Researcher: A helix-borne tyrosine lies among prolines and other nonpolar residues at this site on the bacterial ribosomal RNA small subunit methyltransferase G.

The target is: MFHVEHSGGTAMVRPAGAGGPSPDLLREVLAEAGIEVFADVAERLAVHANEMLRWNRSIRLTAIADPVAVATKHVADSLLLLRFAPFPGRLLDFGSGAGYPGIPLALYLPGTRVTLLEASVKKCAFLSRVRGMLELSNVEVVQGRLDQRGNPALKTYDHIVTRATASPAEVIPLLSPYLSDGGRFLFMMGPGAREAVPESFPGAMVRRERFRLPRGMGEREILEVEYPGL

The starting nanobody, numbered sequentially rather than by an antibody scheme, is: QVQLQESGGGLVQAGGSLRLSCAASGTIVSKNEIGWYRQAPGKEREFVATIYSTGSTNYADSVKGRFTISRDNAKNTVYLQMNSLKPEDTAVYYCAVLQYGYTIRHYWGQGTQVTVSS

Folding the sequences together gives this model.
């Protein structure tokens, strides 16, 4: 939507001056990353980011508050996963935190069903608030830890993404029972983390891609580990 | 240049059916992610259905079991078969292609009006 006005429509409530990224800044930053968003998507990305910063006053959702840093290190970082599109079916955001990457992906890809798994009750309350504000019918919030006993609220997923600090060697065995046949993991890593990652994964096809964040805000790597079916 | 042209909208009684078509040029429907969206007056644009290059599909919960997305690769056209229509299905229906090239972007059609009378 061009901002706020349709024929007779009601504009989405905007956060009062939270000091986060504007929709225009988000469009500019994402365009630098080769990702076009229309005004309505940019508005909704801004609502998520600004609500995060509002809640950050009371609970620790992020160490990042500068609008350009939020636009690059959270939003653009999340949407770089689109270079690994398509995302048919179900996507699990493991350790979703403030909803990055899961919420930006759900906004950009409304046909993908996204589950946000988060252990913190307070962070899940934030995620549920954002889901309600944005009417994200393709998003589910699941509160819980995942250990060897499993989590009965989880389904199987075609894509499991994570920005959490746990290594692929720890995450893959833990989450493989929830990976659909032919599914994949996508690990969002900073430059240092890649040196602790195995060079191969038995039975899997591995793809690595490196990216520069817009505005010179650093480098990222996405590691795809895909388990083809039989 | 990608162009999308929707057709098949109109007025229909509740319980009736319509088939929408989206004819594409400048892109190949079988190689892209193509979806249907709708927008009712005073409401935000809502996802309806997607078909992926693999042929797999996803649907919004509100239409699952009533609507079917399909494609005809020879005609470079995507369809939305809408059965058991309800007044709340009244909206402008848009076709969209998500292209993953050098720039990742959506292309949208102009829309076609569907009106379901009670």
């Amino acid at each position: 939507m061009f901002h706020v006005e349709h024929s007779g429509g009601t504009a989405m409530v905007r956060p009062a001056g939270a000091g986060g990224p504007s929709p225009d800044l988000l469009r500019e930053v994402l365009a630098e990353a080769g990702i076009e968003v229309f005004a309505d998507v940019a508005e909704r990305l801004a609502v998520h980011a600004n609500e995060m910063l509002r809640w950050n006053r009371s609970i620790r959702l992020t160490a990042i508050a500068d609008p350009v840093a939020v636009a690059t290190k959270h939003v653009a970082d999340s949407l770089l996963l689109l270079r690994f599109a398509p995302f048919p079916g179900r996507l699990l955001d493991f350790g979703s935190g403030a909803g990055y990457p899961g919420i930006p992906l759900a906004l950009y890809l409304p046909g993908t069903r996204v589950t946000l798994l988060e252990a913190s009750v307070k962070k899940c309350a934030f995620l549920s608030r954002v889901r309600g504000m944005l009417e994200l019918s393709n998003v589910e919030v699941v509160q819980g830890r995942l250990d060897q006993r499993g989590n009965p609220a989880l389904k199987t997923y075609d894509h499991i993404v994570t920005r959490a600090t746990a290594s692929p060697a720890e995450v893959i065995p833990l989450l493989s029972p929830y990976l659909s046949d032919g599914g994949r993991f996508l690990f969002m890593m900073g430059p240092g983390a890649r040196e602790a990652v195995p060079e191969s994964f038995p039975g899997a096809m591995v793809r690595r891609e490196r990216f520069r964040l817009p505005r010179g805000m650093g480098e990222r790597e996405i590691l795809e580990v895909e388990y083809p079916g039989l | 240049q990608v162009q999308l042209q929707e057709s098949g909208g109109g007025l229909v009684q509740a319980g009736g059916s319509l088939r929408l078509s989206c004819a594409a040029s400048g892109t190949i429907v079988s190689k892209n992610e193509i979806g249907w969206y709708r927008q009712a007056p005073g409401k935000e644009r809502e996802f309806v259905a997607t078909i992926y290059s693999t042929g797999s599909t996803n649907y919004a919960d509100s239409v699952k079991g009533r609507f079917t997305i399909s494609r005809d690769n020879a005609k470079n056209t995507v369809y939305l078969q809408m059965n058991s229509l309800k007044p709340e299905d009244t909206a402008v229906y848009y076709c969209a292609v998500l292209q993953y090239g050098y720039t990742i972007r959506h292309y949208w059609g102009q829309g076609t009006q569907v009106t379901v009378s009670s």

How are swaps judged?

Modeller: Structures and outcomes alike are computed, with each swap's effect inferred from a predicted interface rather than measured. Every trial alters the nanobody and is compared with the parent sequence, the best design so far.

Researcher: What do Tyr100→Leu and Thr103→Gln do in CDR3?

Modeller: Predicted affinity is essentially unchanged, so neither is kept. Leucine rests against target Ala85 as tyrosine does, suggesting that another hydrophobic side chain can serve. Glutamine sits closer to target Gly34, while the binder's Leu98 loses touch with target Tyr108.

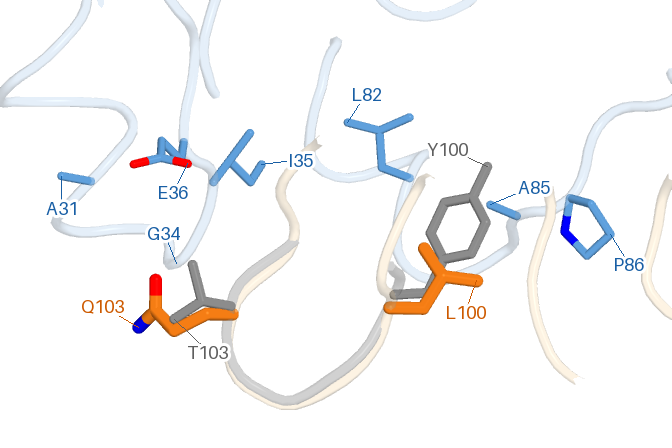
Tyr100→Leu and Thr103→Gln near target Ala85 and Gly34, with old side chains gray, new ones orange and target residues blue. Throughout, dashed lines are the polar contacts of just the one model drawn; the text counts only contacts that most of the models share.

Researcher: And Tyr100→Glu with Tyr102→Asn?

Modeller: The variant is predicted to bind worse. Glutamate only grazes target Leu82, Ala85 and Pro86, a nonpolar patch that probably suits a charge poorly. Asn102 preserves the backbone hydrogen bond to target Arg83.

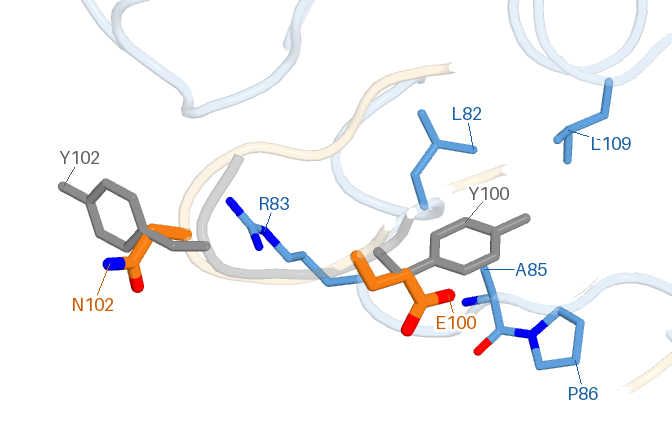
Tyr100→Glu and Tyr102→Asn beside target Arg83, Ala85 and Pro86.

Researcher: What about Tyr52→Lys in CDR2, with Thr103→Lys?

Modeller: Predicted affinity falls sharply. Tyr52 normally lies against target Pro86 and Pro88, and aromatic rings stack well on prolines. Losing that may matter, but the variant has no reliable placement, so its contacts are unknown.

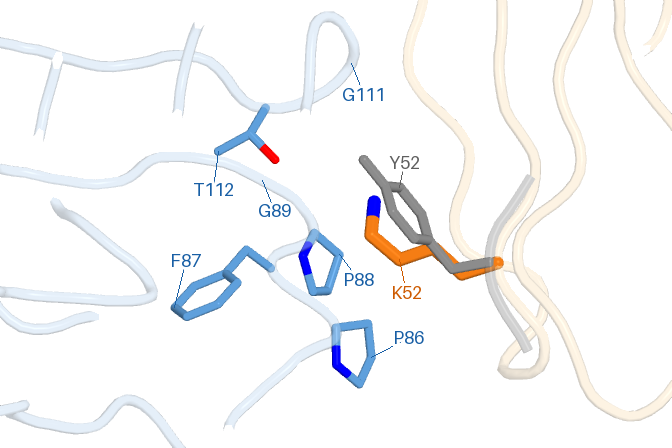
Tyr52→Lys, overlaid on the earlier pose, near target Pro86 and Pro88.

Researcher: How do Tyr52→Thr and Ile104→Val fare?

Modeller: They are predicted to bind far worse, again without a trustworthy pose. In the parent sequence, CDR3's Ile104 nestles among target Ile35, Leu82, Arg83 and Tyr108, its backbone hydrogen-bonding to target Gly34 and Glu36. Valine might underfill that pocket, though losing the ring at 52 could also explain it.

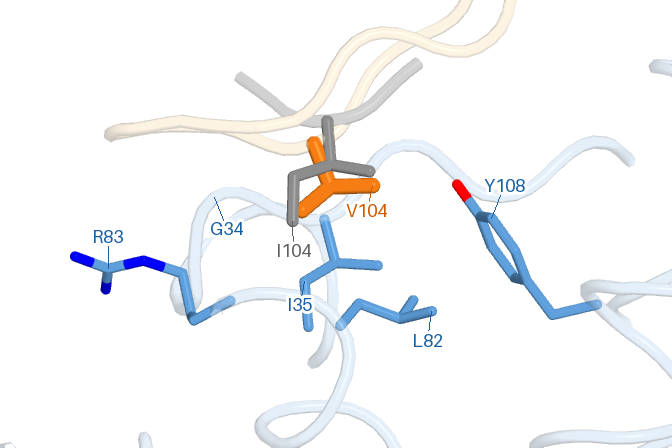
Ile104→Val among target Ile35, Leu82, Arg83 and Tyr108.

Researcher: What happens with Tyr59→Leu in CDR2 and Tyr102→Ser?

Modeller: Predicted affinity rises, and this becomes the parent sequence. Both positions bond through their backbones, 59 to target Arg113 and 102 to target Arg83, and those bonds survive without the rings. The binder's Arg105 loses its salt bridge to target Glu36, so the contacts don't explain the gain.

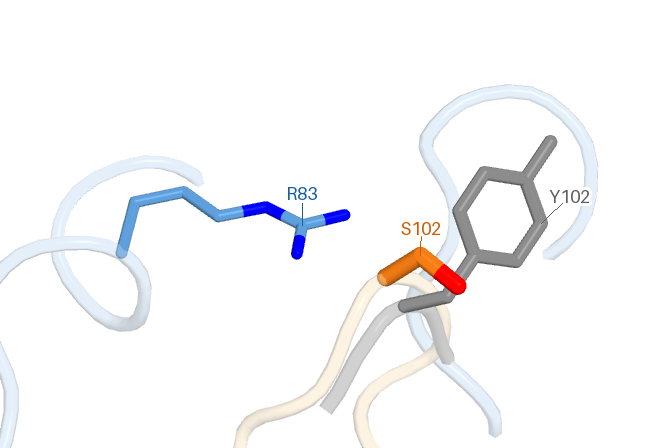
Tyr102→Ser beside target Arg83.

Researcher: What of Ser56→Phe in CDR2, with Tyr100→Glu?

Modeller: The pair is predicted to bind much worse. Phenylalanine leans on target Pro88, which serine only brushes, and glutamate still meets target Ala85. But the binder's Leu98 and Ile104 lose contact with target Tyr108 and Ile35, respectively. A charge at 100 is again a suspect.

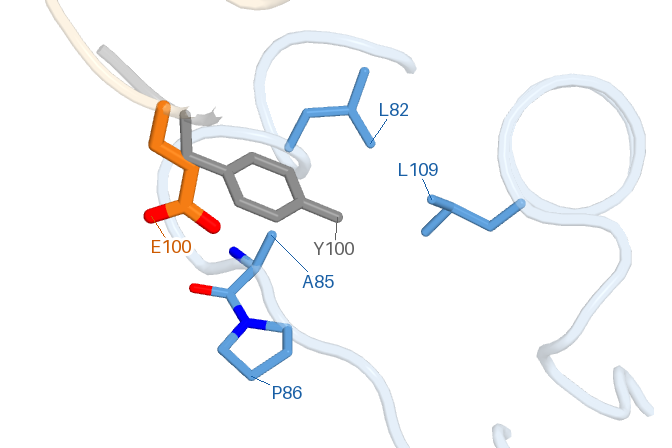
Tyr100→Glu near target Leu82, Ala85, Pro86 and Leu109.

Researcher: And Leu98→Met with Ser102→Asp, both in CDR3?

Modeller: Predicted affinity falls steeply. Methionine retains leucine's contact with target Tyr108, and aspartate keeps the backbone bond to target Arg83. The binder's Leu59 loses its bond to target Arg113, but salt bridges form elsewhere, leaving the cause unclear.

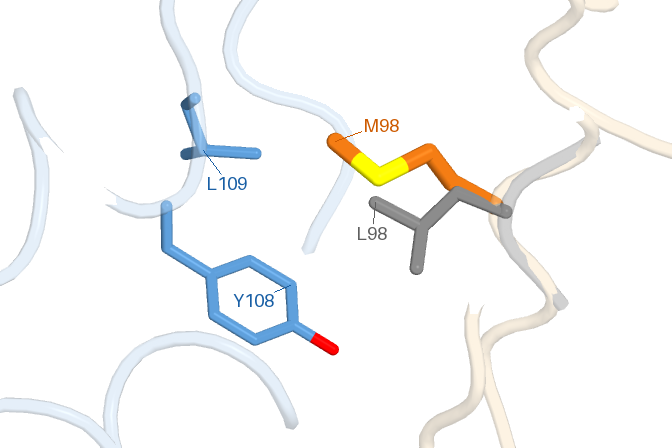
Leu98→Met beside target Tyr108 and Leu109.

Researcher: How about Tyr52→Phe with Thr103→Leu?

Modeller: Predicted affinity holds about level, and the parent sequence stays. Phenylalanine lies against target Phe87 and Pro88 instead of both prolines, suggesting the hydroxyl is dispensable. Leucine settles onto target Gly34, which threonine only skims.

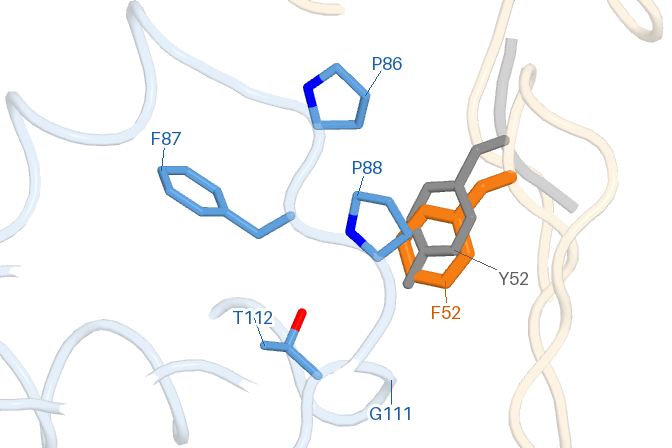
Tyr52→Phe beside target Pro86, Phe87 and Pro88.

Researcher: What comes of Ser102→Trp and His106→Met in CDR3?

Modeller: This design is predicted to bind far worse. Histidine touches target Phe38 and Tyr108, whereas methionine keeps only Phe38, so a ring may fit better there. Tryptophan retains the backbone bond to target Arg83, though its bulk could also cost something.

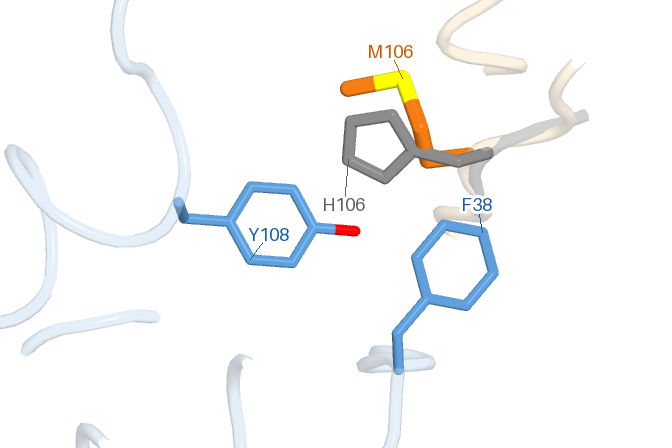
His106→Met beside target Phe38 and Tyr108.

Researcher: And Tyr52→His with Arg105→Thr?

Modeller: Predicted affinity falls a long way. The smaller, more polar histidine holds target Pro88 but not Pro86. Threonine stays against target Glu36 and hydrogen-bonds to it, but lacks arginine's complementary charge. The nanobody shifts, and its Leu59 and Asp61 both release target Arg113.

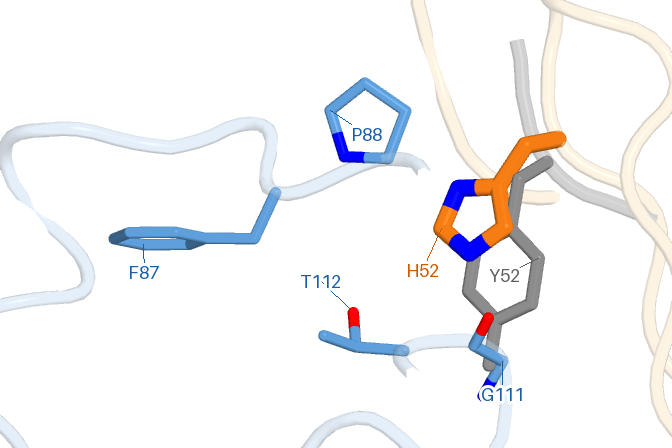
Tyr52→His near target Phe87 and Pro88, with the old binder overlaid on the new pose.

Researcher: What do Gly101→Ser and Ile104→Lys do?

Modeller: They are predicted to bind much worse, and no dependable pose emerges. Lysine would put a charge in isoleucine's largely hydrophobic pocket. Serine might also disturb the loop where Gly101's backbone bonds to target Arg83.

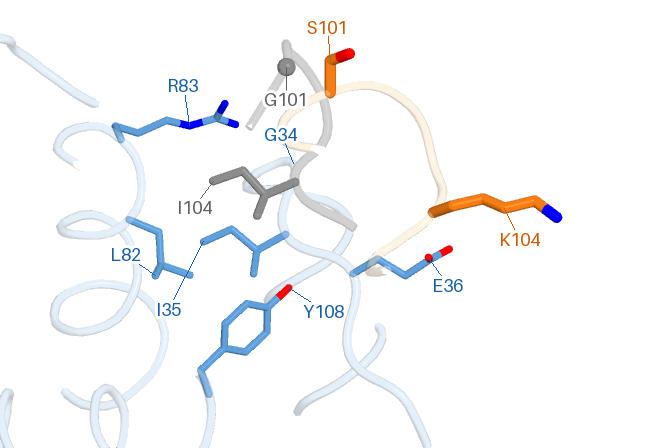
Gly101→Ser and Ile104→Lys, overlaid on the earlier pose, near target Ile35, Leu82, Arg83 and Tyr108.

Researcher: What about Lys31→Arg in CDR1 and Asn58→Gly in CDR2?

Modeller: The result is predicted to bind better and becomes the parent sequence. Neither lysine nor arginine at 31 touches the target consistently, and glycine gives up asparagine's hydrogen bond to the backbone of target Gly111. The contacts offer no reason for the improvement.

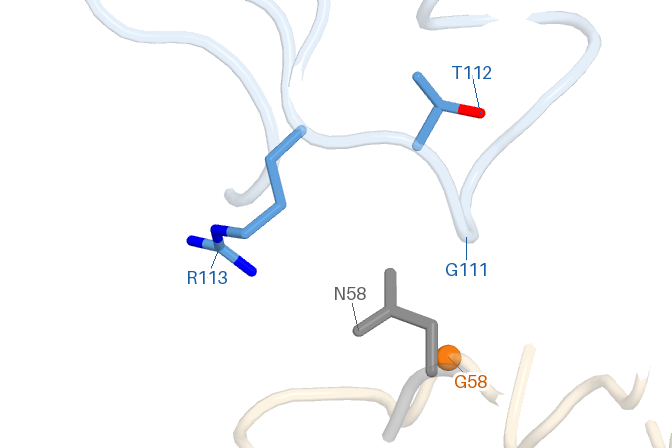
Asn58→Gly near target Gly111, Thr112 and Arg113.

Researcher: And Tyr100→Phe with Thr103→Leu?

Modeller: Predicted affinity rises, so both pass into the parent sequence. Phenylalanine keeps tyrosine's contacts with target Ala85 and Pro86 and adds target Leu109, plausibly because a ring without a hydroxyl suits this nonpolar patch. Leucine covers target Gly34, and the binder's Arg31 now hydrogen-bonds to the backbone of target Arg83 and Ala85. Neither swap's share is isolated.

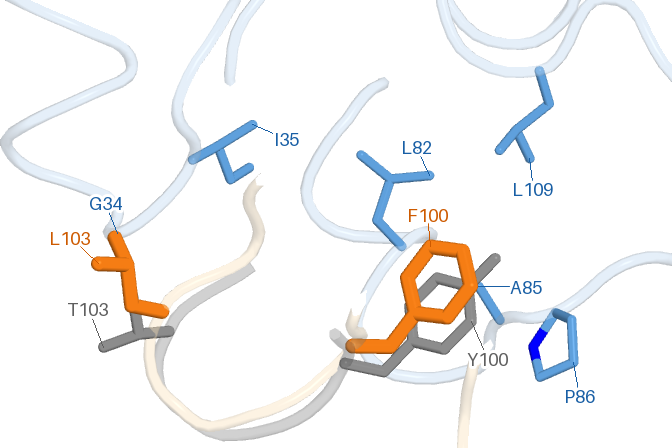
Tyr100→Phe and Thr103→Leu near target Gly34, Ala85, Pro86 and Leu109.

Researcher: How do Arg31→Leu and Tyr52→Val turn out?

Modeller: They are predicted to bind far worse. Leucine cannot make arginine's hydrogen bonds, and valine scarcely reaches target Pro88. The pose moves, separating framework Tyr37, Phe47 and Asp61 from target Pro110, Gly111 and Arg113, respectively.

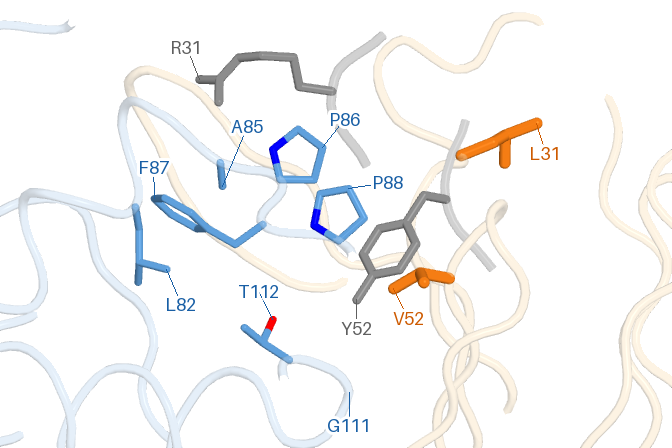
Arg31→Leu and Tyr52→Val near target Ala85, Pro86 and Pro88.

Researcher: Which design is best overall?

Modeller: The one carrying Lys31→Arg, Asn58→Gly, Tyr59→Leu, Tyr100→Phe, Tyr102→Ser and Thr103→Leu. It is predicted to bind far better than the start, with a confidently modelled interface.

Its sequence is: QVQLQESGGGLVQAGGSLRLSCAASGTIVSRNEIGWYRQAPGKEREFVATIYSTGSTGLADSVKGRFTISRDNAKNTVYLQMNSLKPEDTAVYYCAVLQFGSLIRHYWGQGTQVTVSS

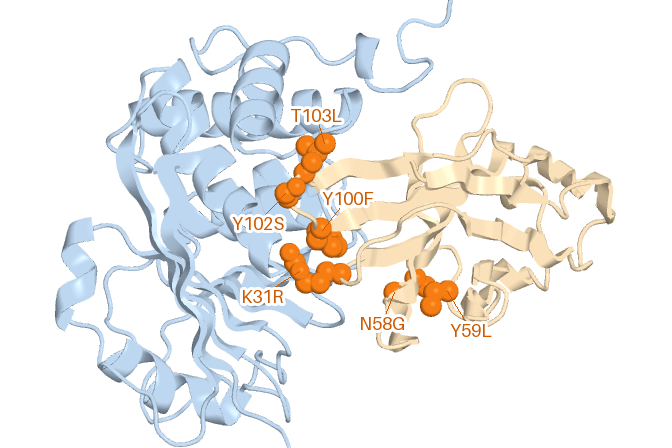
The final complex, target pale blue and binder pale orange, with side chains that differ from the start as orange spheres.

Researcher: What does this target want from a binder?

Modeller: Swaps came in pairs, so individual preferences are inferences. The predictions favor a hydrophobic CDR3: Ile104 in the pocket lined by target Ile35, Leu82 and Tyr108, Phe100 over target Ala85, Pro86 and Leu109, and Leu98 and His106 against target Tyr108. They also favor tyrosine or phenylalanine at binder position 52, beside target Pro88, with framework Tyr37 and Phe47 on target Pro110.

Polar contacts complete the interface. The binder's Arg31 bonds to the target backbone, the backbones of its Gly101 and Ser102 meet target Arg83, and its Arg45, Asp61 and Arg105 pair with target Asp40, Arg113 and Glu36, respectively. The predictions argue against glutamate at 100, a shorter or charged residue at 104, and smaller or charged replacements for the ring at 52.